# Mutating a nanobody against a Neobacillus PAS domain S-box protein

The target is a PAS domain S-box protein from Neobacillus: MVSNIGQARIKKRELLEVFIKEFTKNNNSLLESQDSIFVIEFNGYLIFLNQTCTSLSGYTAEEAQTLSFLKLVSLDDIDKVYNHFLKTVEGNIQCFDCEIINKNGQRIEIHITKTPIIVDGEFVGVLAKANNQSKR

Starting nanobody, numbered sequentially rather than by an antibody scheme: QVQLQESGGGLVQAGGSLRLSCAASGTTDEIVFMGWYRQAPGKEREFVATIADGGDAYYADSVKGRFTISRDNAKNTVYLQMNSLKPEDTAVYYCAVLELGGKLRVYWGQGTQVTVSS

Predicted complex (target, then binder):
Amino acid sequence: MVSNIGQARIKKRELLEVFIKEFTKNNNSLLESQDSIFVIEFNGYLIFLNQTCTSLSGYTAEEAQTLSFLKLVSLDDIDKVYNHFLKTVEGNIQCFDCEIINKNGQRIEIHITKTPIIVDGEFVGVLAKANNQSKR
Amino acid sequence: QVQLQESGGGLVQAGGSLRLSCAASGTTDEIVFMGWYRQAPGKEREFVATIADGGDAYYADSVKGRFTISRDNAKNTVYLQMNSLKPEDTAVYYCAVLELGGKLRVYWGQGTQVTVSS
């Protein structure tokens, strides 16, 4: 018998995958914009990235799916980014600036908006939109 | 509901070490992050470290290299090994967990005092 803990994770993953499918179907112009769009799964791992996000971060979509959202964050900003994630989990939209370090070691300043993804009253993940402030 | 029990605080000389523990009990869904915050008198509670269920650990800049967070998923317990302690580390240390339930919830412990004398 699969444990009750494992079943909750599977169900939330399935709800999130349905959301991502519908989101990508209905938001093509946003996904092709100059903004990085990505989805953080309920356990902190990246599950979706648009092309702008893969270009900025230097990670392919496959590589990123093994990465926590904190992996790219500079040491000075780990606390800020994690605290904002906890507030987003609690249902609050969060906007803030932070510094990431991409795969090539470049420091990039971003402005990021994190929006909770709620499906049937359940938090299943975070939708994130980031702009590169270093080149704007 | 998740209940958190911290232990391991105390008084220690500067340069010394302490190991904090926090056990989560009760009927729980998956605990996806376990971590530590601290609060010194008259200051805001601040992040210290967090560890994901897969073992990836993240630290505040002020403690990186001196503190090590770890977790035992079978026991739902998180540990904080604190080395090279400084008087500035004096605070009440709080365990915090993020539980994956019907609603994701952050649970907080009662706190354990760490005092570092010079």

All structures and binding outcomes here are computed predictions, and none has been measured.

1. The first mutant, L100V with V106T, is predicted to boost binding over the starting nanobody. In CDR3, Val100 keeps leucine's contact with target Phe42, trades Arg9 for Phe123, and takes over from binder Gly101 a backbone hydrogen bond to target Lys12. Thr106 hydrogen-bonds to target Glu90, which valine only rested against. Either mutation could be responsible, and this mutant becomes the template for further changes.

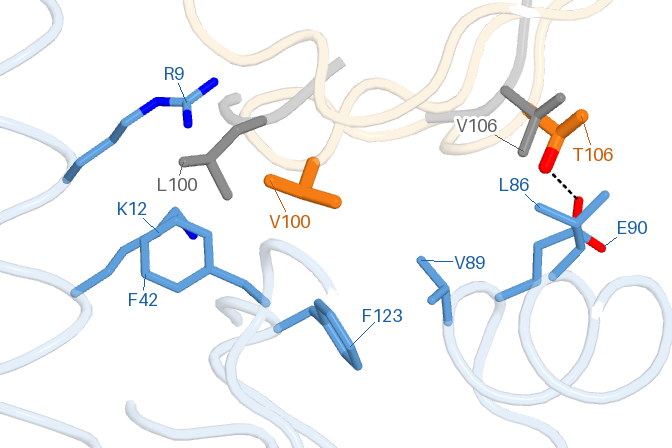
L100V and V106T near target Lys12, Phe42, Glu90 and Phe123, with old side chains gray, new ones orange and target residues blue. Each close-up shows one of several predicted models, with close polar atoms joined by dashes; the discussion ignores those that don't recur across predictions.

2. Together, D29F and K103Y are predicted to diminish binding sharply. Asp29 in CDR1 lies against target Ile5, which phenylalanine only grazes, while CDR3 position 103 has no stable partner before or after. Such small contact changes hardly explain the drop. The template stands.

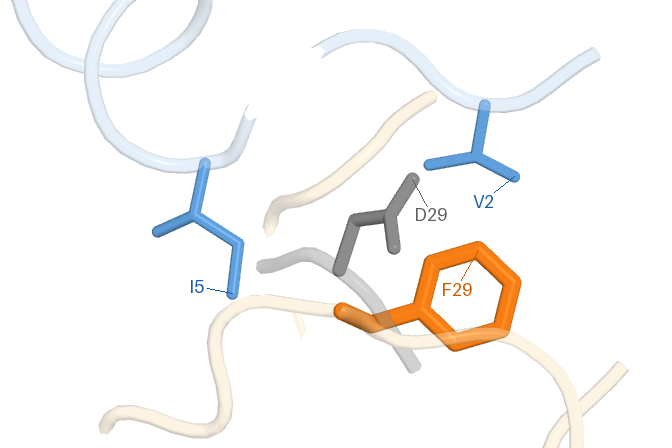
D29F beside target Val2 and Ile5.

3. Pairing D53Y with Y58T in CDR2 greatly diminishes predicted binding. In the template, Asp53 forms a salt bridge with target Arg9, and Tyr58 hydrogen-bonds to target Ser68 while covering Leu70 and Ile78. The mutant cannot be placed reliably, so blaming the lost charge or ring is an inference. Neither mutation is kept.

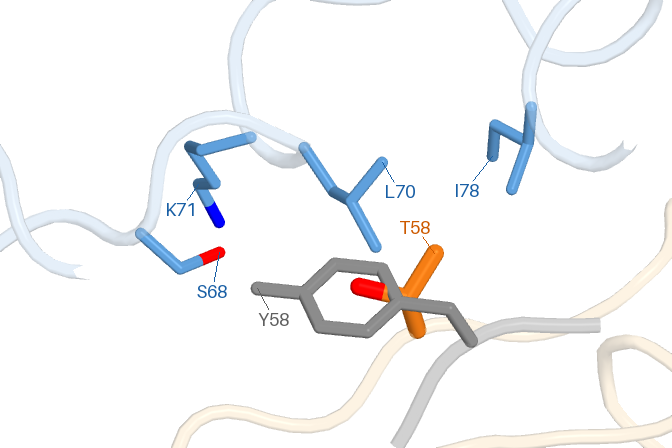
Y58T among target Ser68, Leu70, Lys71 and Ile78.

4. With D29W and I31L, binding is expected to diminish steeply, and the template stays. Trp29 meets target Asn4 and Ala8 instead of Ile5, and Leu31 loses isoleucine's backbone hydrogen bond to target Arg9. That loss suggests that CDR1 has shifted.

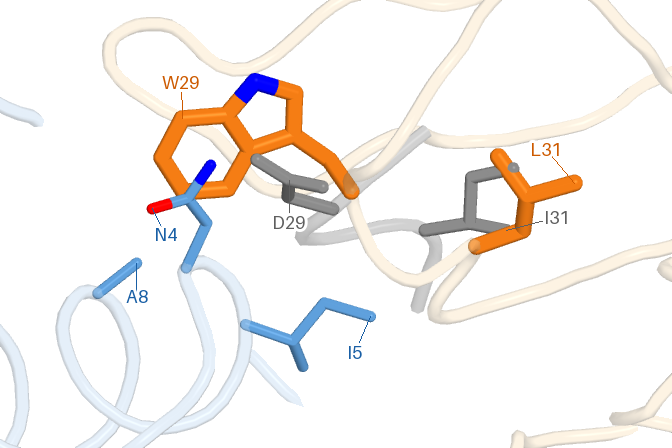
D29W and I31L near target Asn4, Ile5 and Ala8.

5. D29N plus E30Y is predicted to diminish binding severely. Tyr30 lies against target Arg9, Phe42 and Asn43, where glutamate only brushed Ala8 and Arg9, and binder Val100 gains contact with target Lys12. Asn29, however, scarcely reaches target Ile5. Removing two negative charges near a basic helix may outweigh the added packing. The pair is discarded.

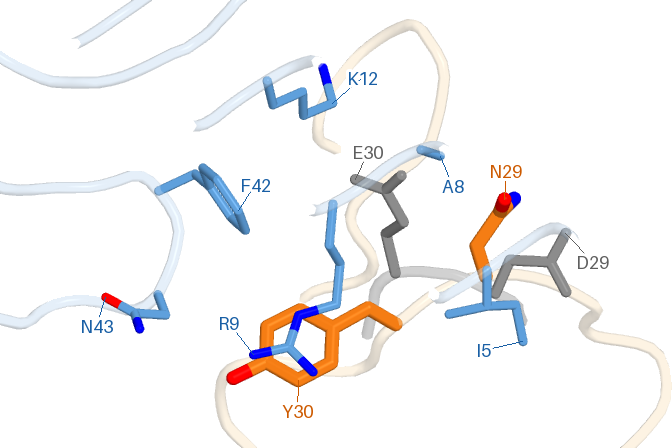
D29N and E30Y with target Ile5, Arg9, Phe42 and Asn43.

6. The mutations D56E and T106S strongly diminish modelled binding and are dropped. The template's Asp56 and Thr106 hydrogen-bond to target Tyr45 and Glu90, respectively. Both replacements preserve the functional group, so length or branching may matter, but there is no dependable mutant structure to show how.

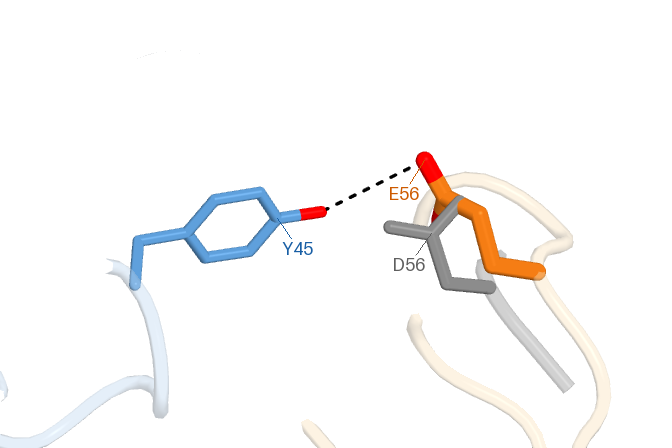
D56E next to target Tyr45.

7. Combining E30D and D53N is predicted to diminish binding greatly, leaving the template unchanged. Its Glu30 only skims target Ala8 and Arg9, whereas its Asp53 forms a salt bridge to that arginine, which neutral asparagine cannot do. This makes D53N the likelier cause, although the mutant's placement is uncertain.

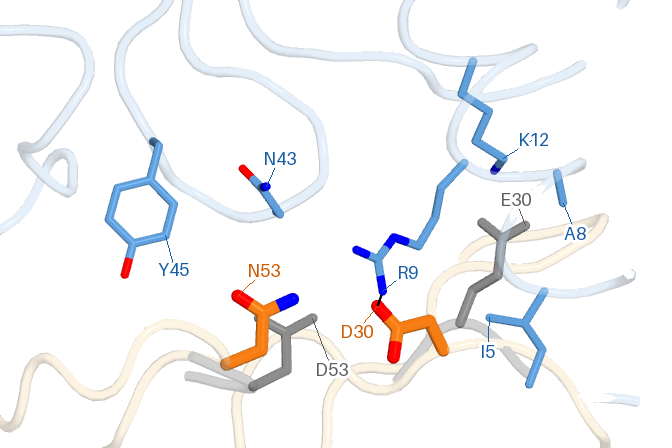
E30D and D53N around target Ala8, Arg9, Asn43 and Tyr45.

8. For R105W with T106K, the prediction is much diminished binding. Arg105's glancing contact and Thr106's hydrogen bond with target Glu90 both vanish, and lysine finds no lasting partner despite its complementary charge. Farther away, binder Asp56 loses its hydrogen bond to target Tyr45. The template is retained.

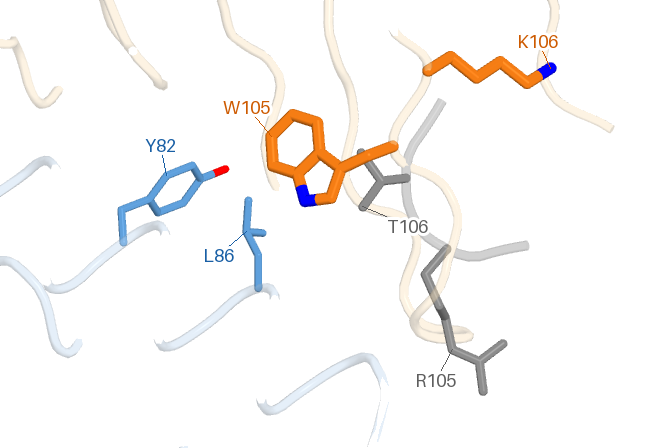
R105W and T106K near target Tyr82 and Leu86, with the old binder laid onto the new pose.

9. E30D and L104P are predicted to boost binding. The shorter Asp30 forms a salt bridge with target Arg9 and contacts Ile5, which binder Asp29 releases. In CDR3, Pro104 settles against target Val89 and Phe123, a nonpolar patch suited to its ring, whereas the template's leucine had no persistent contact. Both mutations enter the template, and the tolerance of Asp30 here further implicates D53N in mutant 7.

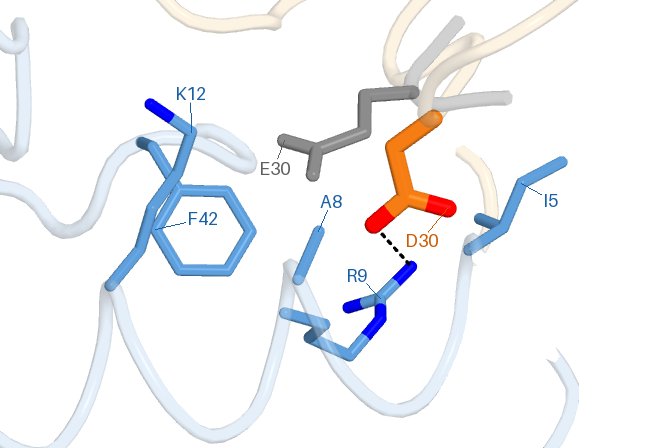
E30D beside target Ile5, Arg9 and Lys12.

10. A boost in binding is predicted for V32P with A52N. Pro32 in CDR1 keeps valine's contact with target Asn43 and adds Phe42. In CDR2, where alanine simply touched target Tyr45, Asn52 hydrogen-bonds to that tyrosine and to the backbone of Asn43. Binder Asp53 also gains a hydrogen bond to target Asn43, and binder Phe33 exchanges target Phe69 for Asn43 and Leu70. This polar loop appears to reward matching donors and acceptors. Both mutations join the template.

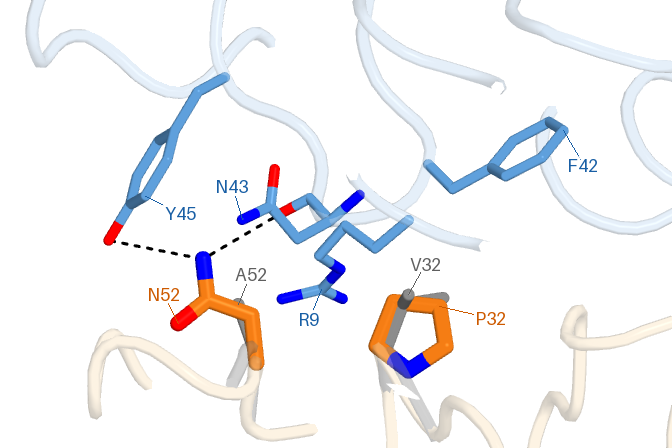
V32P and A52N against target Phe42, Asn43 and Tyr45.

11. G54P and G101N leave predicted binding about the same. Pro54 sits more fully against target Tyr45 than glycine did, but the hydrogen bonds from binder Asn52 to Tyr45 and binder Asp53 to target Asn43 disappear, perhaps cancelling the gain. Asn101 loses only faint contacts with target Ala8 and Lys12. Neither is adopted.

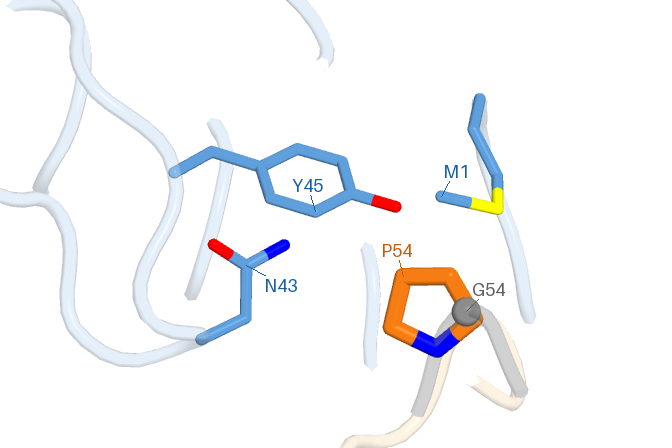
G54P near target Asn43 and Tyr45.

12. Little change in binding is expected from Y58F with G101D, so the template holds. Phe58 gives up the hydrogen bond to target Ser68 but rests on Ser68, Leu70, Lys71 and Ile78, suggesting that the ring matters more than the hydroxyl. Asp101, like glycine, merely brushes target Lys12 and forms no salt bridge.

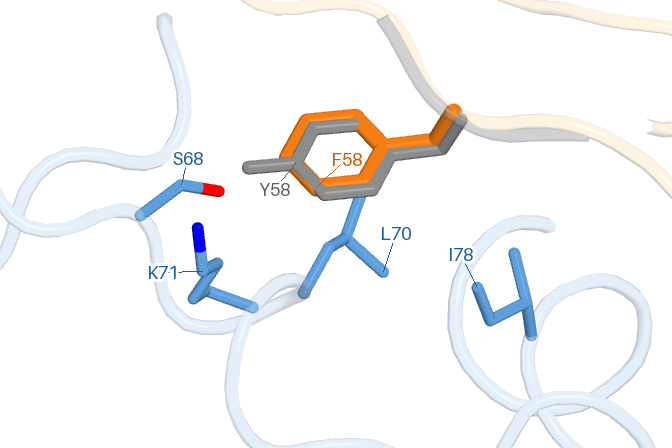
Y58F among target Ser68, Leu70, Lys71 and Ile78.

13. D53I and D56Y are predicted to diminish binding drastically. Ile53 still touches target Asn43 but forfeits both the hydrogen bond to it and the salt bridge to Arg9. Tyr56 stays against target Tyr45, moving its hydrogen bond to the backbone of Thr66. Binder Pro32, Phe33 and Asn52 also lose packing, so the disruption seems to spread. The pair is rejected.

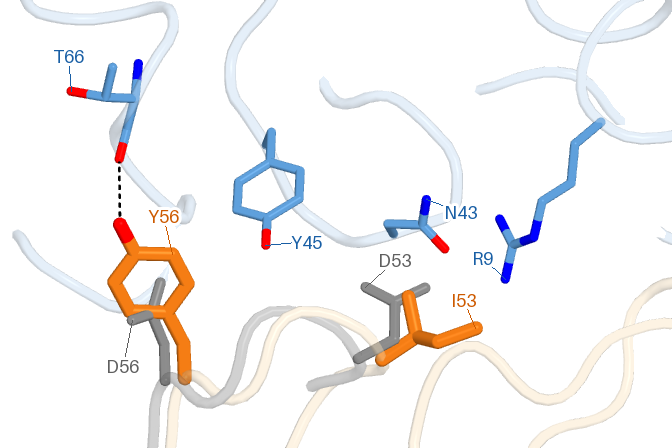
D53I and D56Y with target Arg9, Asn43, Tyr45 and Thr66.

14. Computed binding diminishes with N52V and D53H. Val52 touches target Tyr45 but cannot reproduce asparagine's side-chain hydrogen bonds, and His53 holds neither target Arg9 nor Asn43. Binder Pro32 and Phe33 lose some contacts too, though Phe33 regains target Phe69. The broken polar network is the probable cost, and the template remains.

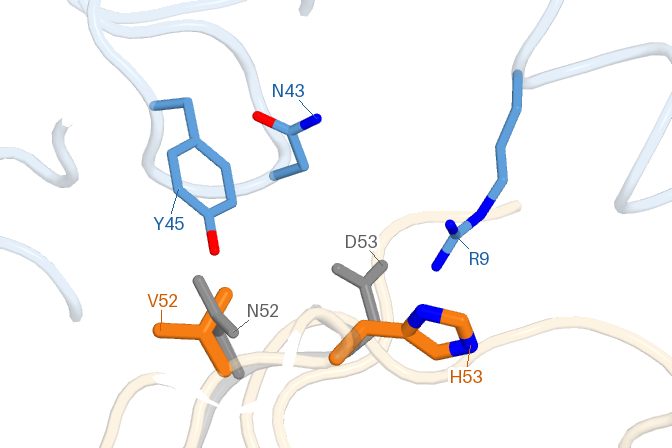
N52V and D53H near target Arg9, Asn43 and Tyr45.

15. Introducing D30L and P32M is predicted to diminish binding heavily. Leu30 lies against target Ile5, Arg9 and Phe42, Met32 additionally reaches target Phe85, and CDR3 gains contacts. Yet Asp30's salt bridge to target Arg9 is gone, along with binder Asn52's bond to the target Asn43 backbone and some packing by binder Phe33. The extra nonpolar contact apparently cannot compensate, and neither mutation is kept.

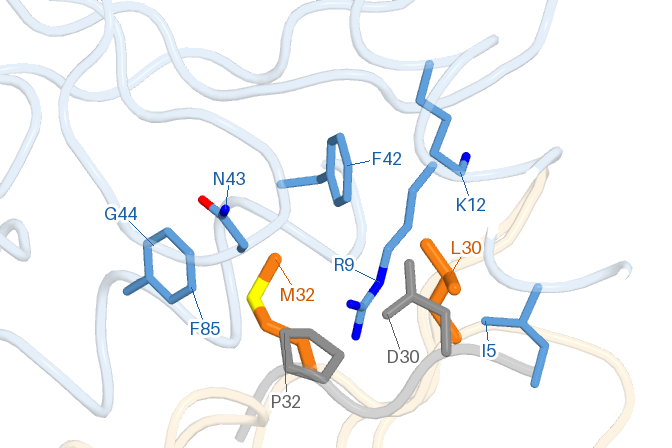
D30L and P32M among target Ile5, Arg9, Phe42, Asn43 and Phe85.

The best design is mutant 10, which carries E30D, V32P, A52N, L100V, L104P and V106T. Its interface is modelled with confidence, and together these mutations are predicted to boost binding greatly over the start.

Final sequence: QVQLQESGGGLVQAGGSLRLSCAASGTTDDIPFMGWYRQAPGKEREFVATINDGGDAYYADSVKGRFTISRDNAKNTVYLQMNSLKPEDTAVYYCAVLEVGGKPRTYWGQGTQVTVSS

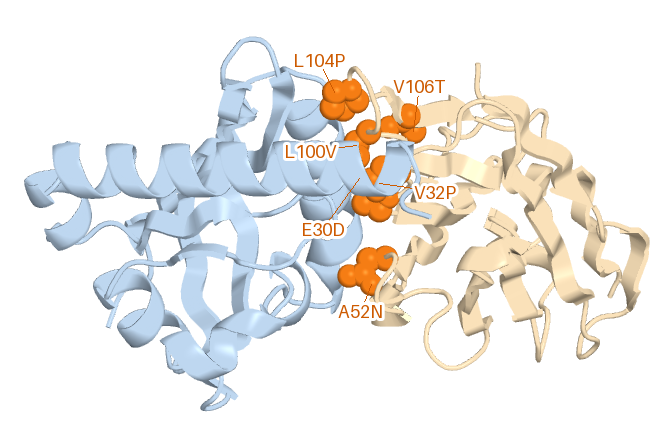
The final complex, with the target pale blue, the binder pale orange and side chains that differ from the start as orange spheres.

The predictions favor a binder that meets target Arg9 with short acidic side chains, Asp30 and Asp53, and fits the target's Phe42 to Tyr45 loop with compact Pro32 and hydrogen-bonding Asn52 and Asp56. In CDR3, they favor small nonpolar Val100 and Pro104 at the patch of target Phe42, Val89 and Phe123, backbone hydrogen bonds to target Lys12, and Thr106 against target Glu90. Binder position 58 accepts either tyrosine or phenylalanine. Binder Phe33, Tyr37, Phe47 and Thr50 engage the target helix around Tyr82 and Asn83, but remain untested.

Because the mutations come in pairs, individual preferences are inferred. With that caution, the predictions argue against removing the negative charges at binder positions 29, 30 and 53, and against trading salt bridges and hydrogen bonds for hydrophobic bulk.